The target was the DNA-binding protein YbaB from Schaalia hyovaginalis.

Target sequence: MGDVEEAYARLEAVRARAERQLREAQDRKDQFAQVSRDAQSHSATVRSPRGEVEVTAQATGRILNLTFSSNALALGSEKLAALVTETIARAQHDAATQGITLMSSVLPGDSPFYRSLSVQIEDTFPAPPARPTRGCIIGGSQ

Starting nanobody, numbered sequentially along the chain: QVQLQESGGGLVQAGGSLRLSCAASGSITSNNYMGWYRQAPGKQREFVAISLSRGNLYAGSVKGRFTISRDNAKNTVYLQMNSLEPEDTAVYYCNVIQLTDHYWGQGTQVTVSA

The predicted pose of the binder on its target:
Amino acid sequence: MGDVEEAYARLEAVRARAERQLREAQDRKDQFAQVSRDAQSHSATVRSPRGEVEVTAQATGRILNLTFSSNALALGSEKLAALVTETIARAQHDAATQGITLMSSVLPGDSPFYRSLSVQIEDTFPAPPARPTRGCIIGGSQ
Amino acid sequence: QVQLQESGGGLVQAGGSLRLSCAASGSITSNNYMGWYRQAPGKQREFVAISLSRGNLYAGSVKGRFTISRDNAKNTVYLQMNSLEPEDTAVYYCNVIQLTDHYWGQGTQVTVSA
């Protein structure tokens, strides 16, 4: 007699656990979708070292704004084009990497997933080489 | 370097309310995220709320009871905590995410008595 009642109680406990796990998975999925949408629309603004170029880019690669200073106009076309290209690349990289940082902060979890996403970002928006901050002979090279 | 100053913690009875504040100063960029995390005794730090560019995100356990808001001019984030429960007892930490850098406050204690 008690064995039948105990069996039903165990079935109900299993069902309740499964329903809780499903609800928690759906909540996590919804949170991930919201953070992912925000990360994709997030922008980063980067300036070249002397402020010649300023770029605002999104994690999607979209360029929202590009401005030049008078110093930029003095560079000549080839050097300016290289600087713009480098500044764009850095802005795109920064926007994308901040997006990953945001997602991992709110929804910490599967390291292989975030590692894979980081590799994909570096393939799509590689960071340009870092520029020297000290010891550089400004008049000698660029 | 970003410095964070938290305030507003304290002792409150269940059902009560508290409002936390966190002011950021230092090298703050125009694009950052501000949020709140908490750590109860014997538990790991957990996410509470974050101010996103397209609205706010809340942990399921606080949704509907807590409200995050932000004053960009003051670089200050607030957490209005209503209908507090003993399970909300924790040290609450302010967080700023700037690019890949995380900045944390020293935390403010919130204690909710039954």

All structures and binding changes described here were predicted by computer, not measured in the lab.

Relative to the starting design, which served as the first reference, the N31T, L99K and H102S variant reduced predicted binding. In CDR1, T31 still lay against target H42 but lacked the asparagine's hydrogen bond to the target S43 backbone. In CDR3, K99 gave up contact with target D94 and only grazed Q98, while S102 lost the histidine's contacts with target T101 and S105. Any of these losses could have contributed.

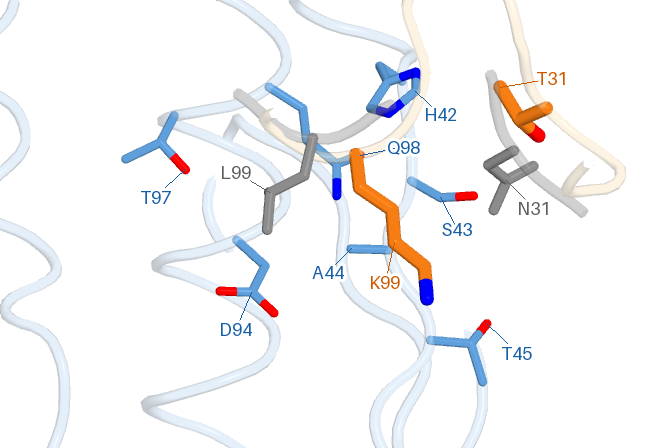
N31T and L99K near target H42, S43, D94 and Q98, with old side chains in gray, new ones in orange and target residues in blue. Only one of the repeated predictions is pictured each time, with dashes for its possible hydrogen bonds; the text follows the consensus of the predictions, so the two can differ.

The predicted outcome of N31L, L57W and L99T for engagement of the target was a loss. In CDR2, L57 had rested against target Q31, Q34, V35 and V106, whereas the bulkier tryptophan met D27, D30 and Q31. The whole binder shifted: L31 moved to target D38 and L102, T99 reached target H42 and Q98, and binder Y33 lost its hold on H42.

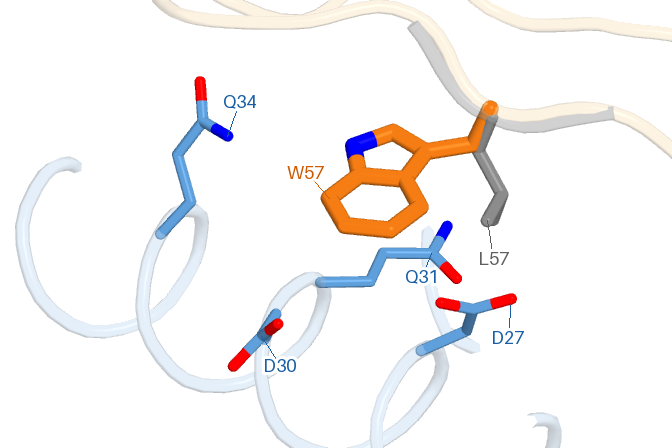
L57W near target D27, D30, Q31 and Q34, with the old binder laid onto the new pose.

For binding to the target, S53K, L57Q and I97R together were predicted to be highly detrimental. The variant could not be placed reliably, so there were no new contacts to interpret. It replaced a CDR2 serine bonded to target D38 and two hydrophobic side chains, including I97, which had sat against target T101 and L102.

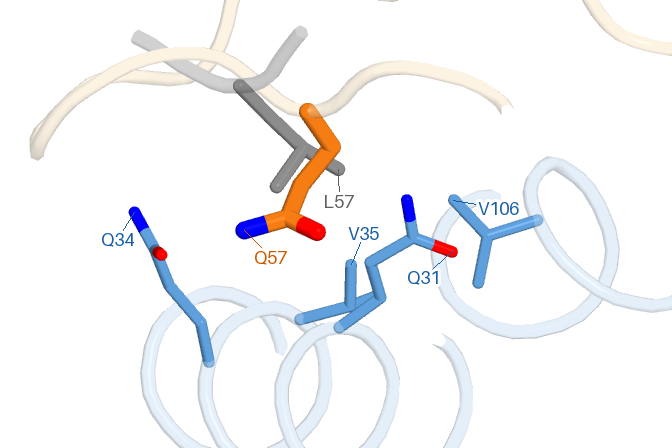
L57Q beside target Q31, Q34, V35 and V106.

What L99I did to predicted binding was essentially nothing. Isoleucine kept the leucine's contact with target D94 and added a backbone hydrogen bond to target T101. The exact branching of this side chain appeared to matter little, and the reference was retained.

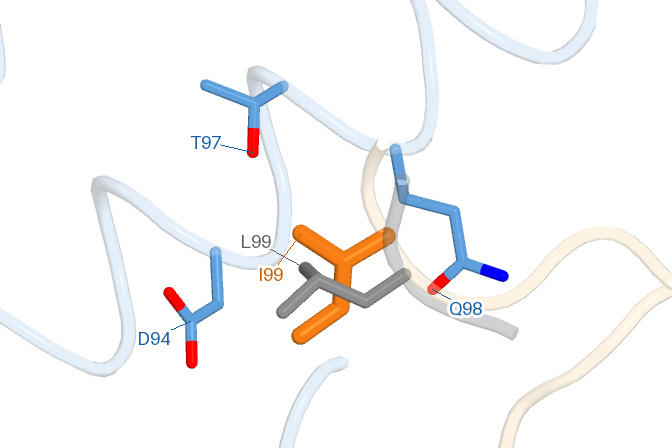
L99I beside target D94, T97 and Q98.

The modelled outcome of N31D, N32I and L57F was a large loss, with no dependable binding arrangement. The variant put a charge where binder N31 had bonded to the target S43 backbone, a hydrophobic group where N32 had skimmed target Q98, and a rigid ring in place of L57. Their effects could not be separated.

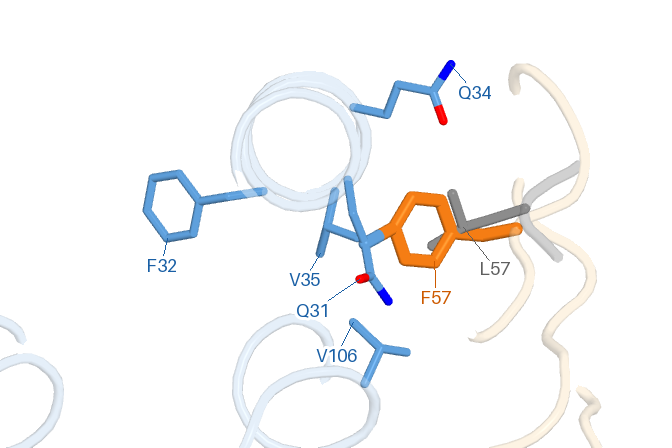
L57F beside target Q31, F32, Q34, V35 and V106.

For predicted binding, I50P with S53Y was strongly detrimental, and the binder's position became uncertain. I50 had touched target V106, and S53 had bonded to target D38 through both backbone and side chain. Proline may have distorted the strand leading into CDR2, or tyrosine may have crowded the loop.

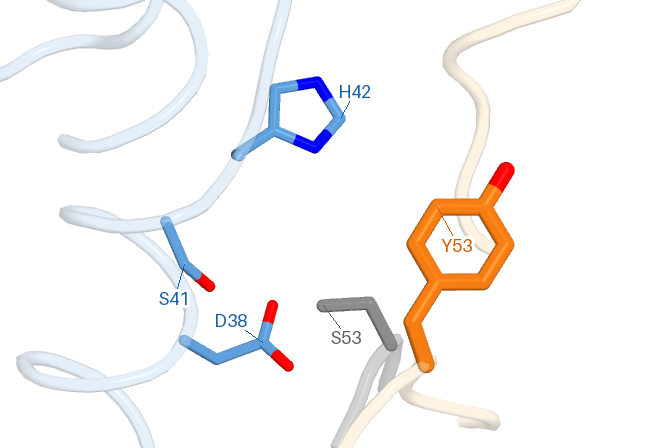
S53Y near target D38, S41 and H42, with the variant laid onto the earlier design's pose.

The R54H and L57Y variant lowered predicted binding relative to the reference. H54 kept the arginine's backbone bond to target D38, added a side-chain bond to it and touched R37, but lost the bond to target S41. Y57 reached the target D27 backbone and kept Q31 while leaving Q34, V35 and V106. Binder Y33 and S53 each lost a bond to D38, so the new contacts came at a price nearby.

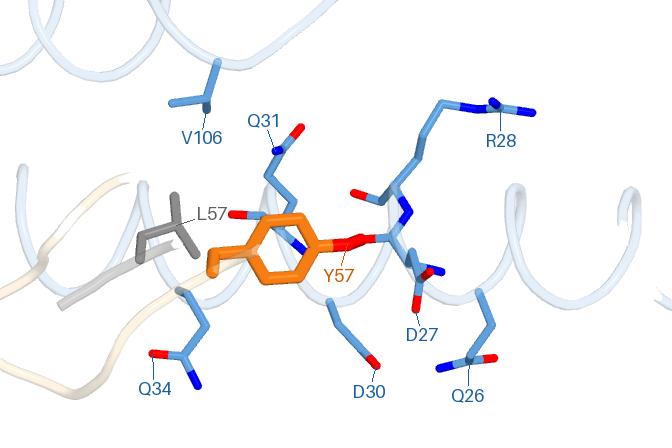
L57Y among target D27, D30, Q31, Q34 and V106.

The outcome of Y58F was no appreciable change in predicted engagement. This CDR2 residue bonded to target Q31 through its backbone, which phenylalanine did equally well. The tyrosine hydroxyl seemed dispensable.

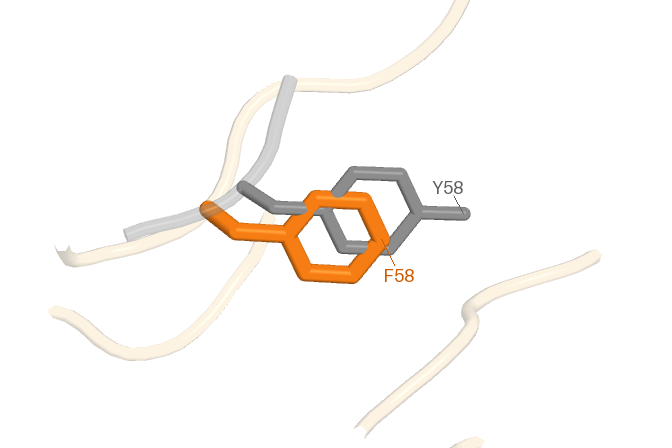
Y58F, with no target residue close enough to be drawn.

For binding, I97E alone was predicted to be severely detrimental, leaving no credible docked structure. Isoleucine had offered a nonpolar surface to target T101 and L102. Burying a carboxylate there would probably mean stripping away its water without supplying a charged partner.

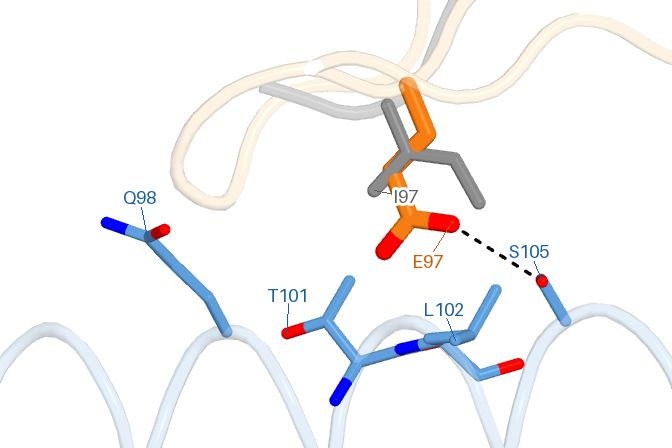
I97E beside target Q98, T101, L102 and S105.

The I97T variant sharply reduced predicted binding. Threonine, branched like isoleucine but smaller and polar, still touched target T101 but no longer L102. Elsewhere, binder Y33 and R54 lost bonds to target D38, and binder L52 lost target Q34. This suggested that I97 helped seat the whole interface.

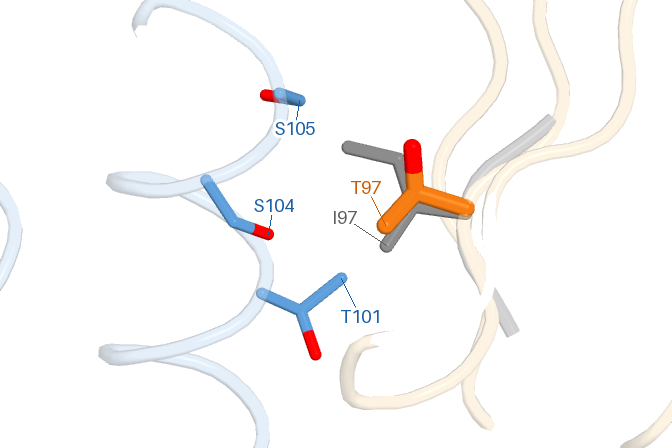
I97T near target T101, S104 and S105, with the old binder laid onto the new pose.

The computed outcome of Y33K with R54K was a large loss, and no trustworthy complex emerged. In CDR1, Y33 had bonded to target D38 and H42 while lying against H42, Q98 and L102. A flexible lysine could hardly reproduce that broad ring surface, although R54K also removed the arginine that had bonded to target S41.

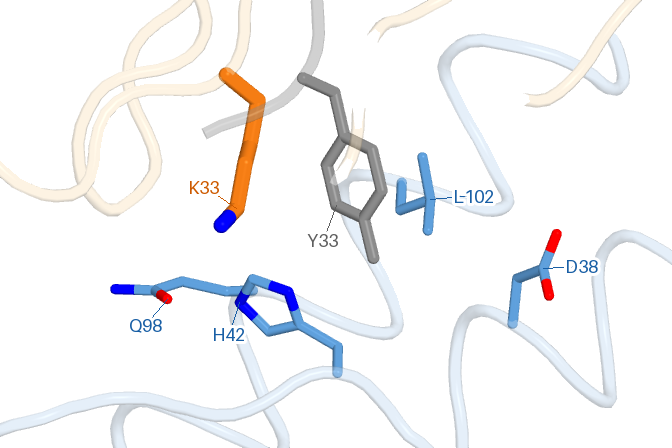
Y33K beside target D38, H42, Q98 and L102.

For modelled binding, L52I, A59T and I97T were highly detrimental, again leaving the binder without a settled position. L52 had contacted target Q34, D38 and L102, while A59 had only brushed target Q31. Since I97T had been damaging alone, little could be learned about the other mutations.

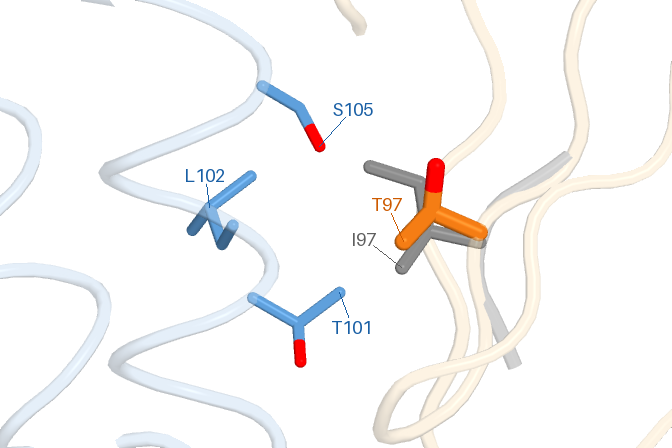
I97T near target T101, L102 and S105, with the variant laid onto the earlier design's pose.

What T100G did to predicted binding was improve it. The CDR3 threonine had made only glancing contact with target T97 and T101, whereas glycine formed a backbone hydrogen bond to T101. Binder H102 settled against target S105 and binder R54 against target D38, though Y33 lost target D38 and Q98, and L99 lost target D94. Glycine's small size and flexibility may have let the loop fit better. This variant became the reference.

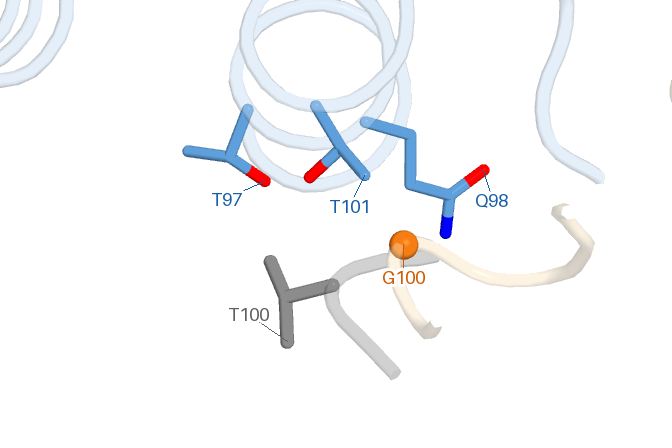
T100G beside target T97, Q98 and T101.

The predicted outcome of adding S53K and R54S was an improvement. Binder R54 had held its positive charge close to target R37. Serine removed that pairing, kept the backbone bond to target D38 and bonded through its hydroxyl to target Q34 and D38. K53 retained only the backbone bond to D38, and binder G55 took over from N56 in bonding to Q34. Relief of repulsion and a short, well-placed hydroxyl plausibly helped, although neither mutation was tested alone. Both were carried forward.

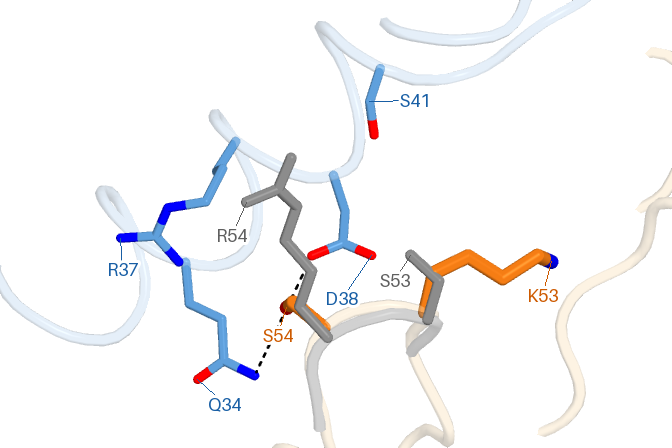
R54S and S53K beside target Q34, R37, D38 and S41.

For predicted binding, N56P, L57T and L99G were beneficial. P56 made a backbone bond to target Q34, which N56 had by then scarcely reached, and proline may also have stiffened the turn. T57 exchanged the leucine's contacts with target Q31, Q34 and V106 for a hydrogen bond to Q31. G99, like the leucine before it, only grazed target Q98. Binder G100 lost its bond to target T101, and binder Y37 and H102 lay less closely against target S105, so the gain may have come from CDR2. All three mutations joined the reference.

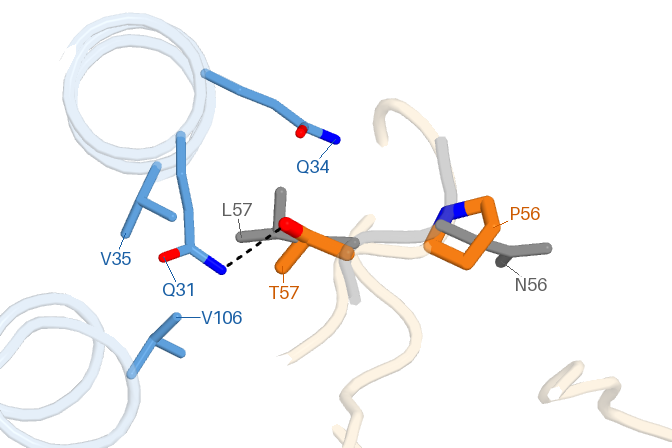
L57T and N56P beside target Q31, Q34, V35 and V106.

Against that reference, the P56F, A59K and G100L variant reduced predicted binding. F56 kept the backbone bond to target Q34, but neighboring G55 lost its own. K59, like alanine, found no lasting partner. L100 lay against target T97 and Q98, where glycine had made little contact, yet the added surface did not compensate. Losing the proline's rigidity or the glycine's freedom may have been responsible.

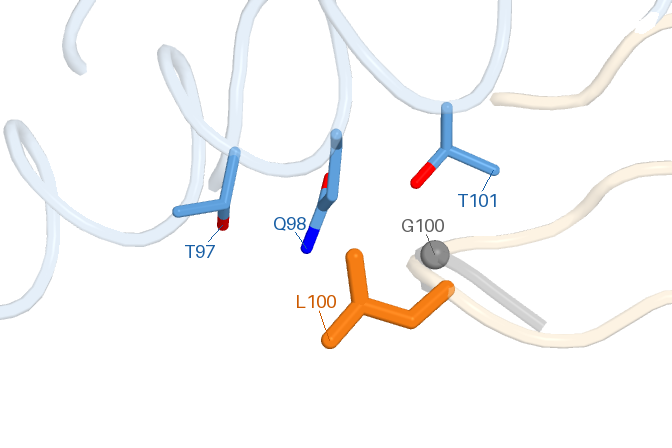
G100L beside target T97, Q98 and T101.

The outcome of L52V with I97Y was a large loss in predicted engagement. L52 had spanned target Q34, V35, D38 and L102, but the shorter valine reached only D38. Y97 touched target Q98, T101 and L102 and bonded to the Q98 backbone, exceeding the isoleucine's now light contacts, while binder T57 lost its bond to target Q31. The shortened leucine, a ring pushing the binder out of position, or both could explain the result.

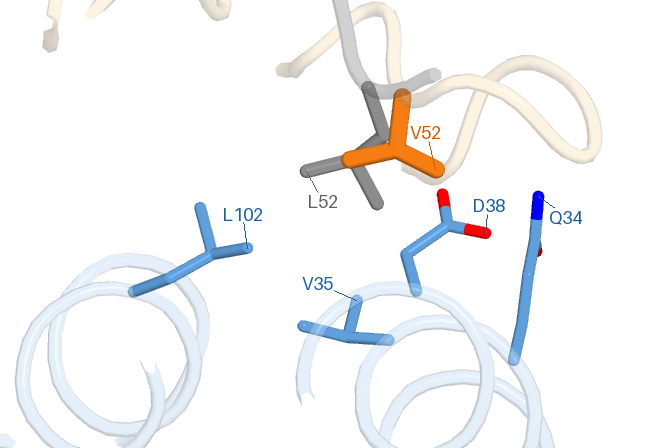
L52V beside target Q34, V35, D38 and L102.

For predicted binding, Y33W was neutral. Tryptophan kept the tyrosine's contacts with target H42 and L102, added Q98, and bonded to target D38 instead of H42. Binder I97 also drew closer to target L102. Either aromatic ring seemed to serve, and the reference kept its tyrosine.

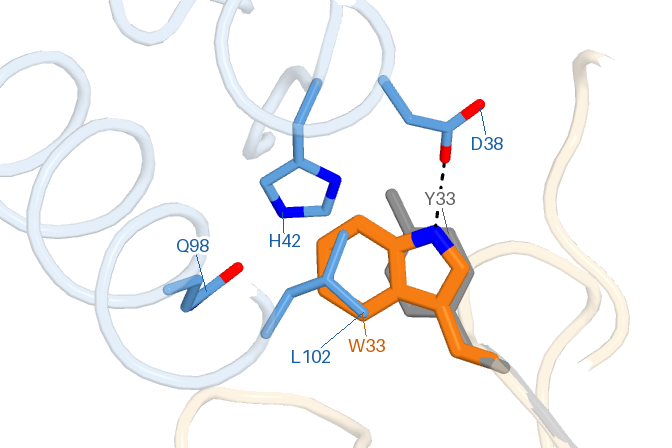
Y33W beside target D38, H42, Q98 and L102.

The best design carried S53K, R54S, N56P, L57T, L99G and T100G. It was predicted to bind far better than the start, with a confidently modelled interface.

Final sequence: QVQLQESGGGLVQAGGSLRLSCAASGSITSNNYMGWYRQAPGKQREFVAISLKSGPTYAGSVKGRFTISRDNAKNTVYLQMNSLEPEDTAVYYCNVIQGGDHYWGQGTQVTVSA

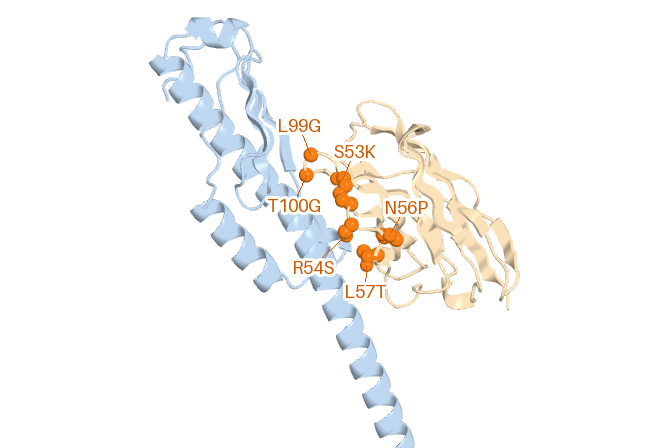
The whole final complex, with the target in pale blue, the binder in pale orange and side chains that differ from the start as orange spheres.

The predictions favored a binder that laid CDR2 along the target helix bearing Q31, Q34 and D38. Backbone hydrogen bonds from binder positions 53 to 56 and 58 carried much of this contact, supported by small hydroxyl side chains at 54 and 57. Beside them, the models favored a hydrophobic surface: leucine at 52 against target V35 and L102, F47 and I50 against target V106, and tyrosine or tryptophan at 33 against target H42 and L102. Isoleucine was best kept at 97, and glycine suited the CDR3 turn at 99 and 100. Binder N31 bonded to target S43, and binder Y37 and H102 to target S105, completing the interface.

The clearest thing to avoid was a polar or charged residue at binder position 97. With less certainty, because the mutations came in combinations, the predictions also disfavored aromatic rings at 57, a shorter side chain at 52, loss of the ring at 33, and a positive charge at 54 facing target R37.